# Side-chain chemistry at a minibinder interface with TilS

A site built largely from loops asks a binder to cover scattered hydrophobic side chains while accommodating nearby acidic groups and exposed backbone. The site here lay on the tRNA lysidine(34) synthetase TilS of *Oceanobacillus massiliensis*, possibly represented by a single domain, and the binder was a helical protein of 67 residues. All structures were predicted, and every statement about binding rests on computed assessments of their interfaces, not on measurement.

Target sequence: MTIPGKVALPDGSTITANFAEHNTEADDFSHSIPAEQVTLPLHIRTRRPGDRMSWKGLNGSKKLKDIFIDAKIPLSERETWPLVTDAQEEILWLVGLKKGQANTQQKQGPAIRLYFEKGNI

Starting binder: QPSIAEIVAEMRRELPAMPDKIFDRFEKSLLAAKSKEEKENAIQLFIHLAKVLGIPYSEEPFDKLRQ

Predicted starting complex, target first:
């Protein structure tokens, strides 16, 4: 996906990406990624076997399966659950559930801001 | 035409204040780009970083990359 840009999901939901000047964390349905930590392009996809994520405070990485289990996400929803990667396939955001690792230096710098909006079909 | 690596190498020499990690990500983004739009997106990210960091730059290397 390009930035600025918007991608429609099969259920009518959207993911929007913009350049931003500050890292502002609003809620579970928005995420700011420090611009100096991003390798473009971004990709929106669903999980693949063996996918893992890391985040601040986690020693190592965790399987997406275990993140879904811990969040009590029904099995029927997991195969269609959106996630965002960078060009190197690093998972930056499991939408609405888990934000990837962030560098604290980026809170005051340029960012890429992601938004998720639920669709109303 | 010069390669992406050659253009970026010249940019590193011309912009010593830009951190090497930012150049590393920029080059990877240019190589991963599969369209003119994705390439322009990588260029705009680099320009955004240069502006915020107060690093002056010329447009010439970006024009070469856009070809």
């Amino acid at each position: 996906m390009t930035i600025p840009g918007k991608v429609a999901l099969p259920d009518g939901s959207t993911i929007t990406a913009n350049f931003a000047e500050h890292n502002t964390e609003a809620d579970d349905f928005s995420h700011s990624i420090p611009a100096e930590q991003v390798t473009l392009p971004l990709h929106i996809r669903t999980r693949r076997p063996g996918d893992r994520m890391s985040w601040k405070g986690l020693n190592g990485s965790k399987k997406l399966k275990d993140i879904f289990i811990d969040a009590k996400i029904p099995l029927s929803e997991r195969e269609t659950w959106p996630l965002v990667t960078d060009a190197q396939e690093e998972i930056l955001w499991l939408v609405g559930l888990k934000k990837g690792q962030a560098n604290t230096q980026q809170k005051q710098g340029p960012a890429i801001r992601l938004y998720f909006e639920k669709g109303n079909i | 035409q010069p390669s992406i690596a050659e253009i970026v190498a010249e940019m590193r020499r011309e912009l010593p204040a830009m951190p090497d990690k930012i150049f590393d990500r920029f080059e990877k983004s240019l190589l991963a780009a599969k369209s003119k739009e994705e390439k322009e997106n990588a260029i705009q990210l680099f320009i955004h970083l240069a502006k915020v960091l107060g690093i002056p730059y010329s447009e010439e290397p970006f024009d070469k990359l856009r070809q």

At the start, the binder's helix 2 lay along the target loop from Glu36 to Leu40, while helix 3 reached target Thr2, Ile3, Phe19 and Pro110. Each round was compared with the parent sequence, the best design up to that point. All edits were made in the binder.

## Helix 2 and the region around target Glu36

Round 1, I22A, made predicted binding much stronger. In helix 2, Ile22 had rested against target Glu36, which alanine only grazed. Binder Arg25 exchanged its hydrogen bond to the Glu36 backbone for one to target Thr39 and a salt bridge with Asp86, while binder Leu45 reached target Ile112. The smaller residue may have let its neighbors settle differently. Ala22 was carried forward.

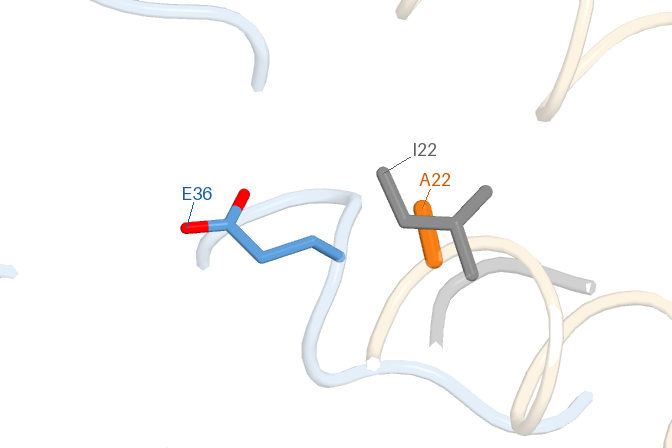
I22A beside target Glu36, with the old side chain in gray, the new one in orange and target residues in blue. Here and below, any dashes link polar atoms that lie close in one sampled model; the text follows the consensus of the predictions, so the two can differ.

In round 2, L53K left predicted binding much weaker. Leu53, in helix 3, had lain against target Pro110, whereas the lysine merely brushed Glu36 and formed no salt bridge. Binder Arg25 also lost its bonds to Thr39 and Asp86. In this parent, a hydrophobic contact was apparently surrendered for an unpaired charge.

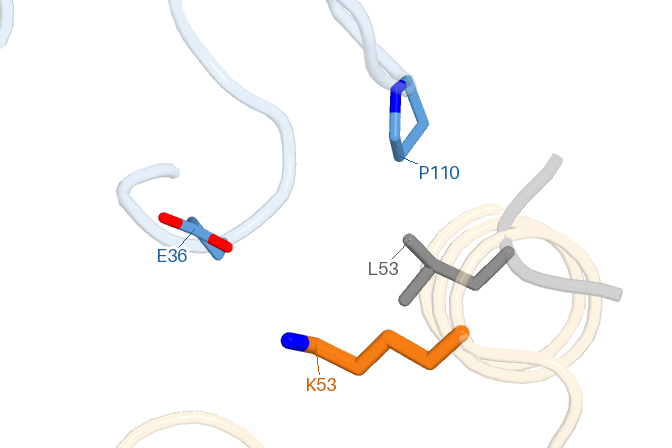
L53K with target Glu36 and Pro110.

Round 3 introduced A32V in helix 2, and predicted binding was weaker. Both side chains only skimmed target Leu40, Pro41 and Ala87, and binder Glu37 gained contact with target Thr2. The contacts did not explain the loss, although valine generally suits a helix less well than alanine.

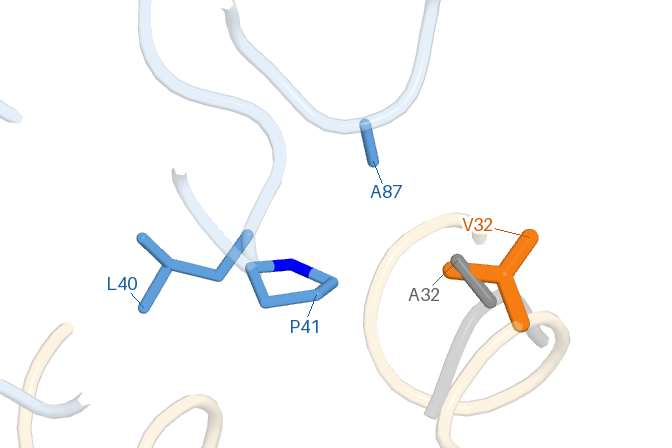
A32V near target Leu40, Pro41 and Ala87.

With A22N+N41V in round 4, predicted binding became much weaker. No reliable bound arrangement emerged. Ala22 had made little contact, but Asn41 of helix 3 had sat against target Thr2 and Ile3 and hydrogen-bonded to the Ile3 backbone. Valine's side chain cannot make that bond, though the paired edits prevented assigning blame.

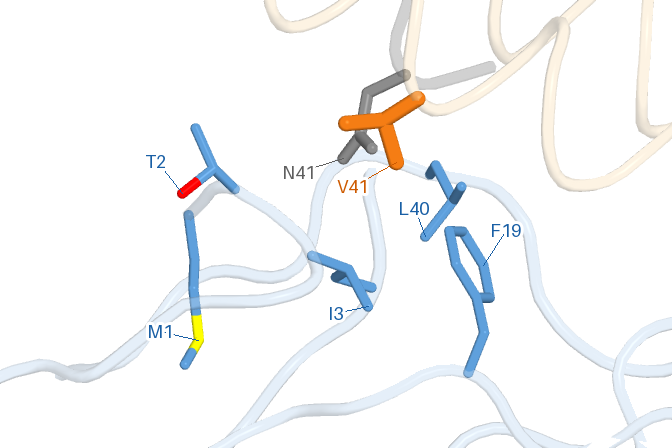
N41V with target Met1, Thr2, Ile3, Phe19 and Leu40.

A22V, in round 5, gave weaker predicted binding. Valine restored close contact with target Glu36, and binder Arg25 returned to the Glu36 backbone, losing Val38 and the Asp86 salt bridge. This partly reversed round 1, suggesting that a branched residue at position 22 steered Arg25 toward an arrangement less favorable in this background.

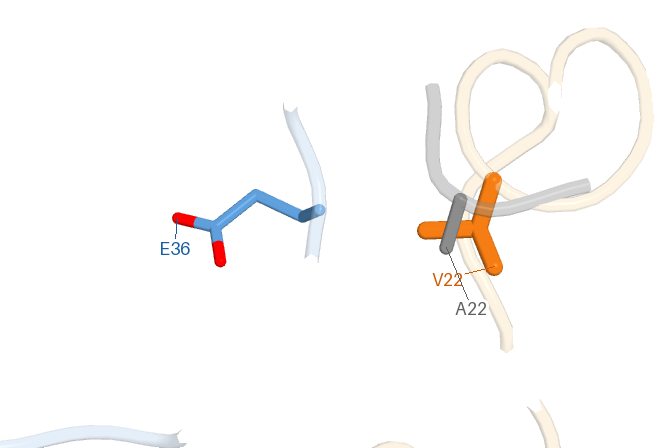
A22V beside target Glu36.

## Helix 3 and the surface around target Phe19

Predicted binding was much weaker after L45F in round 6. Leu45 had nestled among target Phe19, Ala35, Val38, Leu40 and Ile112, and with phenylalanine the complex could not be modelled confidently. A rigid ring was probably too bulky for this hydrophobic hollow.

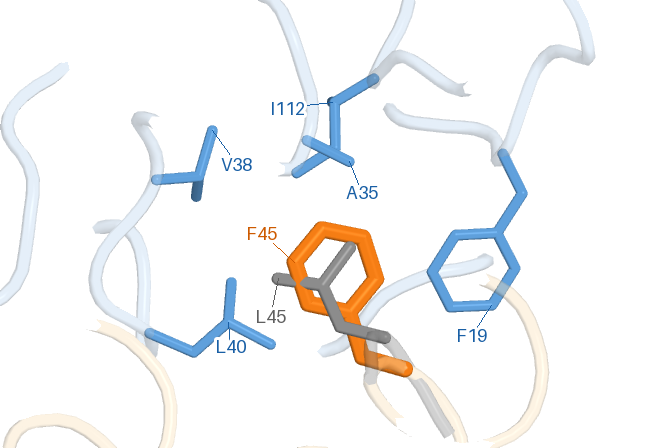
L45F among target Phe19, Ala35, Val38, Leu40 and Ile112.

Round 7 tested H48F, and predicted binding was stronger. His48 had covered target Phe19, Ala20 and Pro110 and hydrogen-bonded to the Ala20 backbone. Phenylalanine gave up the bond but kept that packing and added Glu21. Elsewhere, binder Arg25 lost Asp86, Val52 lost Gly109 and Leu53 lost Pro110. A nonpolar ring seemed to suit this patch well enough to outweigh those losses, and Phe48 joined the parent sequence.

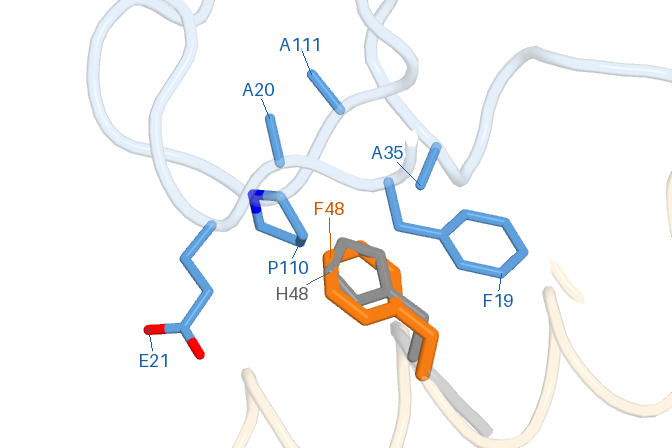
H48F with target Phe19, Ala20, Glu21, Ala35, Pro110 and Ala111.

The combination R25G+F48H in round 8 made predicted binding much weaker. Histidine regained its bond to target Ala20, but glycine hardly reached the loop where Arg25 had lain against Gln37 and Val38 and bonded to Thr39. The drop exceeded the gain of round 7, implying an added cost from glycine, which both removed contacts and tends to loosen helices.

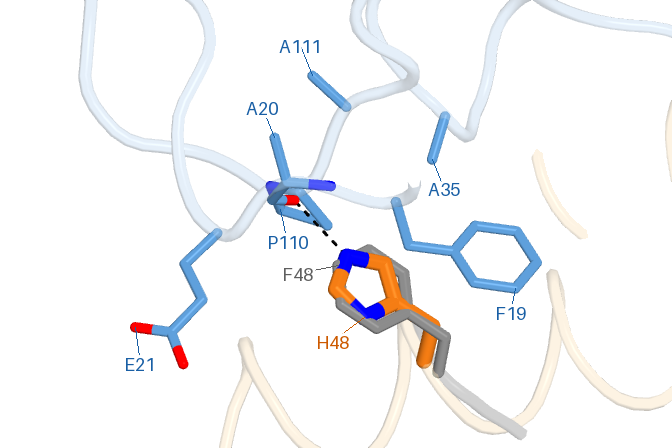
F48H with target Phe19, Ala20, Glu21, Ala35, Pro110 and Ala111.

## The target loop from Ala35 to Leu40

Round 9, S29N, resulted in much weaker predicted binding. Ser29 of helix 2 had fitted against target Leu40 and hydrogen-bonded to its backbone, while the variant could not be placed with confidence. Asparagine can also form hydrogen bonds, but was perhaps too long for so close an approach.

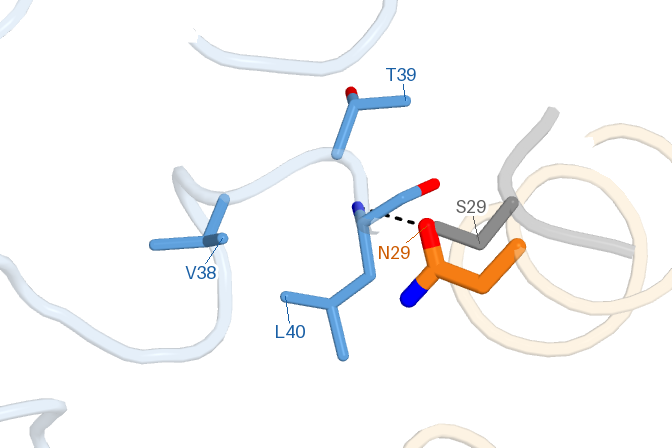
S29N beside target Val38, Thr39 and Leu40.

For A22I+L53K in round 10, predicted binding was stronger. Ile22 again rested on target Glu36, and Lys53, replacing a leucine that now lacked a steady contact, lay against Glu36 and formed a salt bridge with it. Binder Arg25 moved from Thr39 to the Glu36 backbone, and Leu49 gained target Ala35 as Leu45 lost Ala35 and Ile112.

Both residues had been disfavored earlier, in designs carrying His48. Ile22 may have helped position Glu36 for the lysine, or the lysine may have cost less once Leu53 had left Pro110. Neither edit was tested alone in this parent, and both were kept.

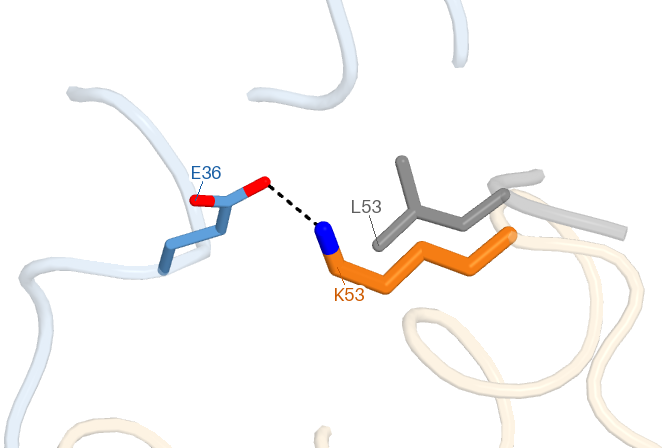
L53K beside target Glu36.

Round 11 combined E27L+L49I and left predicted binding essentially unchanged. Position 27 in helix 2 had no lasting target contact with either residue. In helix 3, Ile49 kept leucine's contacts with target Ala35 and Pro110 but not Glu36. Binder Arg25, Leu45 and Val52 gained Thr39, Ile112 and Gly109 respectively, while Phe48 lost Ala35. The parent sequence was retained.

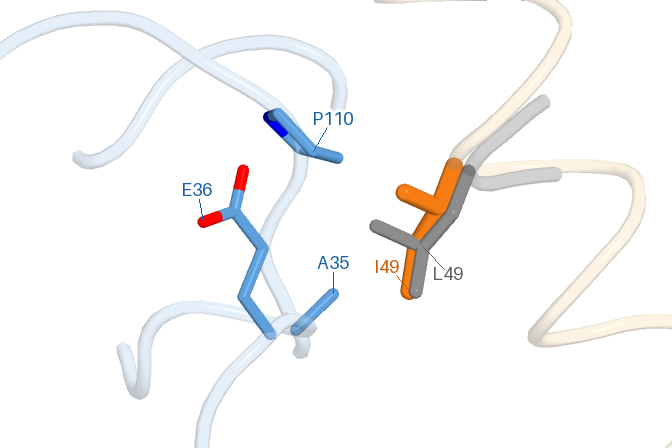
L49I with target Ala35, Glu36 and Pro110.

L49I alone, in round 12, also made no appreciable difference to predicted binding. The contacts shifted in much the same way, without the Val52 gain. Either aliphatic isomer evidently could cover target Ala35 and Pro110, and E27L appeared to have contributed little. Leu49 stayed.

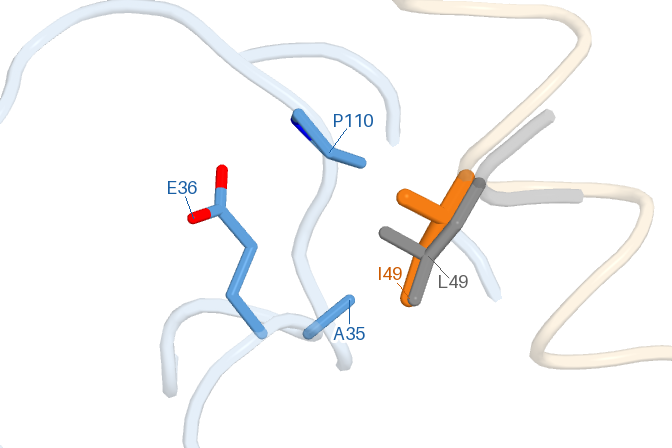
L49I on its own, with target Ala35, Glu36 and Pro110.

## Helix 4 and the binding face of helix 3

Predicted binding stayed about level with P61H in round 13. Neither proline nor histidine at this helix 4 position engaged the target consistently, which probably explained the indifference. The edit was not adopted.

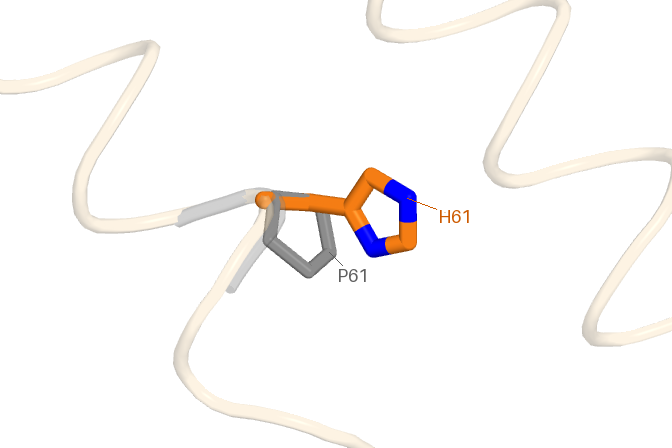
P61H, with no target residue close enough to be drawn.

In round 14, N41H made predicted binding much weaker. Histidine still touched target Thr2 but lost both the packing against Ile3 and the hydrogen bond to its backbone. The ring apparently could not reproduce the fit of asparagine's compact amide.

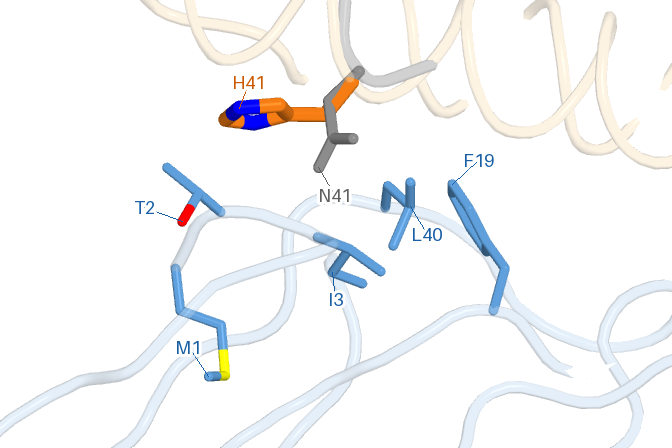
N41H with target Met1, Thr2, Ile3, Phe19 and Leu40.

Much weaker predicted binding followed L49E in round 15. Glutamate retained target Pro110 but lost Ala35 and Glu36, and binder Lys53 lost its packing and salt bridge with Glu36. A carboxylate was probably ill suited to this nonpolar spot and may also have repelled Glu36.

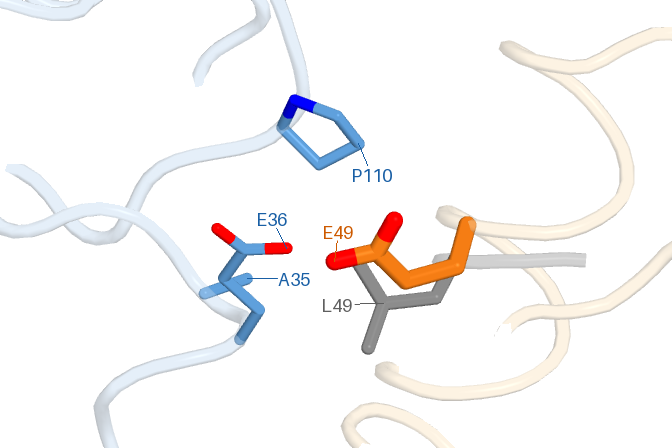
L49E with target Ala35, Glu36 and Pro110.

Round 16 brought N41R, for which predicted binding was much weaker. Like asparagine, arginine lay against target Thr2 and Ile3 and bonded to the Ile3 backbone, so the contacts offered no explanation. Its length, flexibility or charge may have been costly.

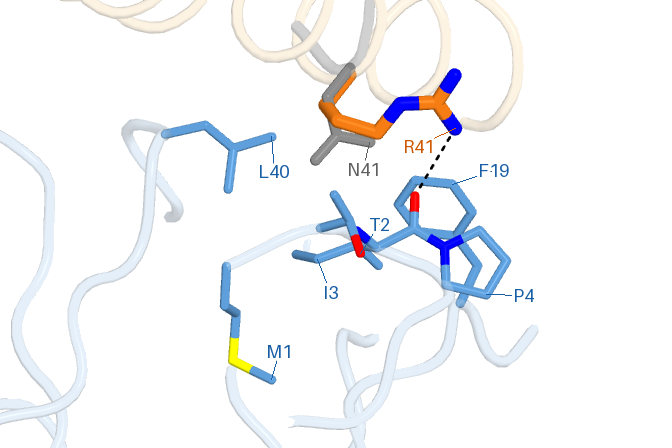
N41R with target Met1, Thr2, Ile3, Pro4, Phe19 and Leu40.

With L49K in round 17, predicted binding was much weaker. Leucine had covered target Ala35, Glu36 and Pro110, but lysine yielded no dependable model of the complex. Since both charges fared poorly and isoleucine was tolerated, the position seemed to need hydrophobicity despite the neighboring acid.

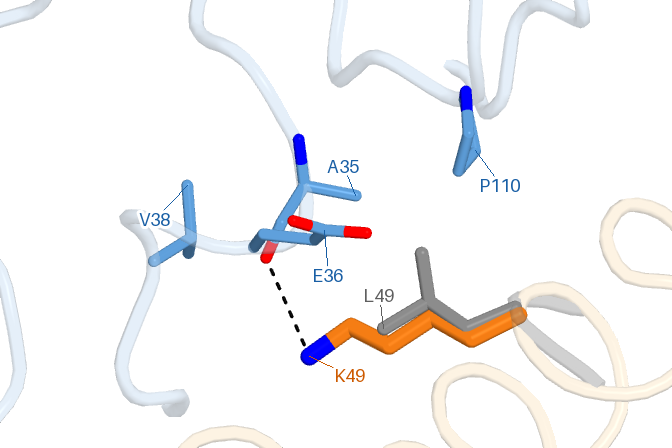
L49K with target Ala35, Glu36, Val38 and Pro110.

E38I, in round 18, produced much weaker predicted binding. Glutamate and isoleucine both leaned on target Pro41, leaving the loss unexplained by contacts. A greasier side chain was not enough to improve this part of helix 3.

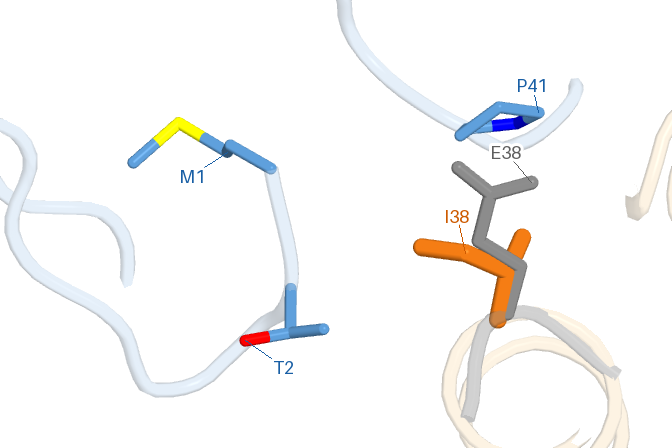
E38I near target Met1, Thr2 and Pro41.

Round 19 paired I22A+L45F, and predicted binding came out much weaker. Ile22 had contacted target Glu36, and Leu45 target Phe19 and Leu40, but the variant had no trustworthy placement. Round 6 made Phe45 the likelier cause, although removing Ile22 may have contributed.

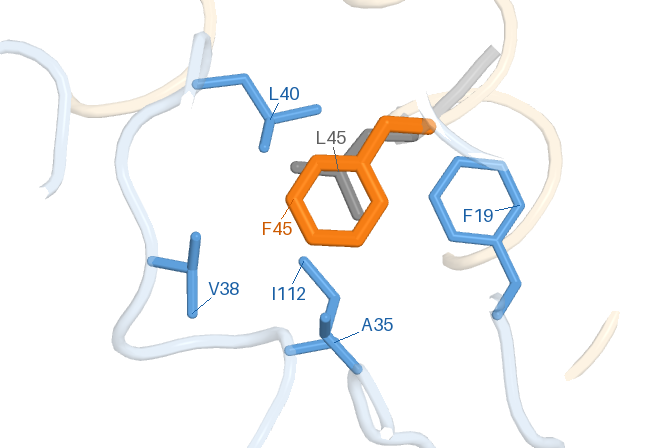
L45F with target Phe19, Ala35, Val38, Leu40 and Ile112.

## The interface as a whole

The best design came from round 10. Its interface was confidently modelled, and its predicted binding was much stronger than at the start. Because position 22 had returned to isoleucine, the net change was H48F+L53K.

Final binder: QPSIAEIVAEMRRELPAMPDKIFDRFEKSLLAAKSKEEKENAIQLFIFLAKVKGIPYSEEPFDKLRQ

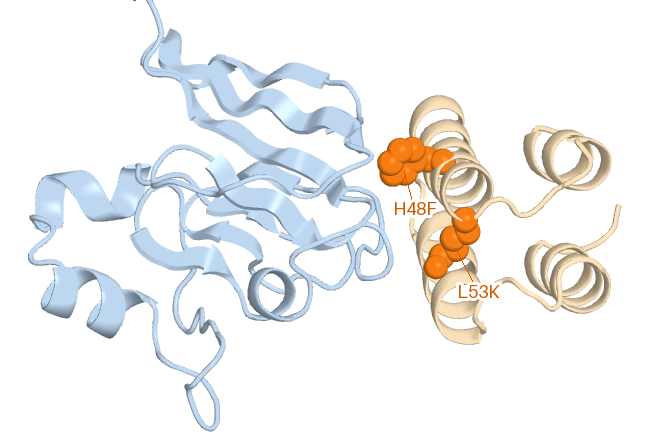
The final complex, with the target in pale blue, the binder in pale orange and the side chains that differ from the start as orange spheres.

The predictions favored a hydrophobic face on binder helix 3: leucine at 45 against target Phe19 and Leu40, phenylalanine at 48 across Phe19, Ala20 and Pro110, and leucine or isoleucine at 49 over Ala35 and Pro110. Around it they favored compact polar residues bonded to target backbone, Ser29 to Leu40 and Asn41 to Ile3, along with Arg25 on the Glu36 loop and Glu38 beside Pro41. At target Glu36, binder Lys53 was favored in company with Ile22 and Phe48, whereas alanine was preferred at 22 alongside His48 and Leu53.

The predictions argued against phenylalanine at 45, either charge at 49, larger polar residues at 29 or 41, valine at 32, isoleucine at 38 and probably glycine at 25. The edits tried at 27 and 61, away from the target, mattered little.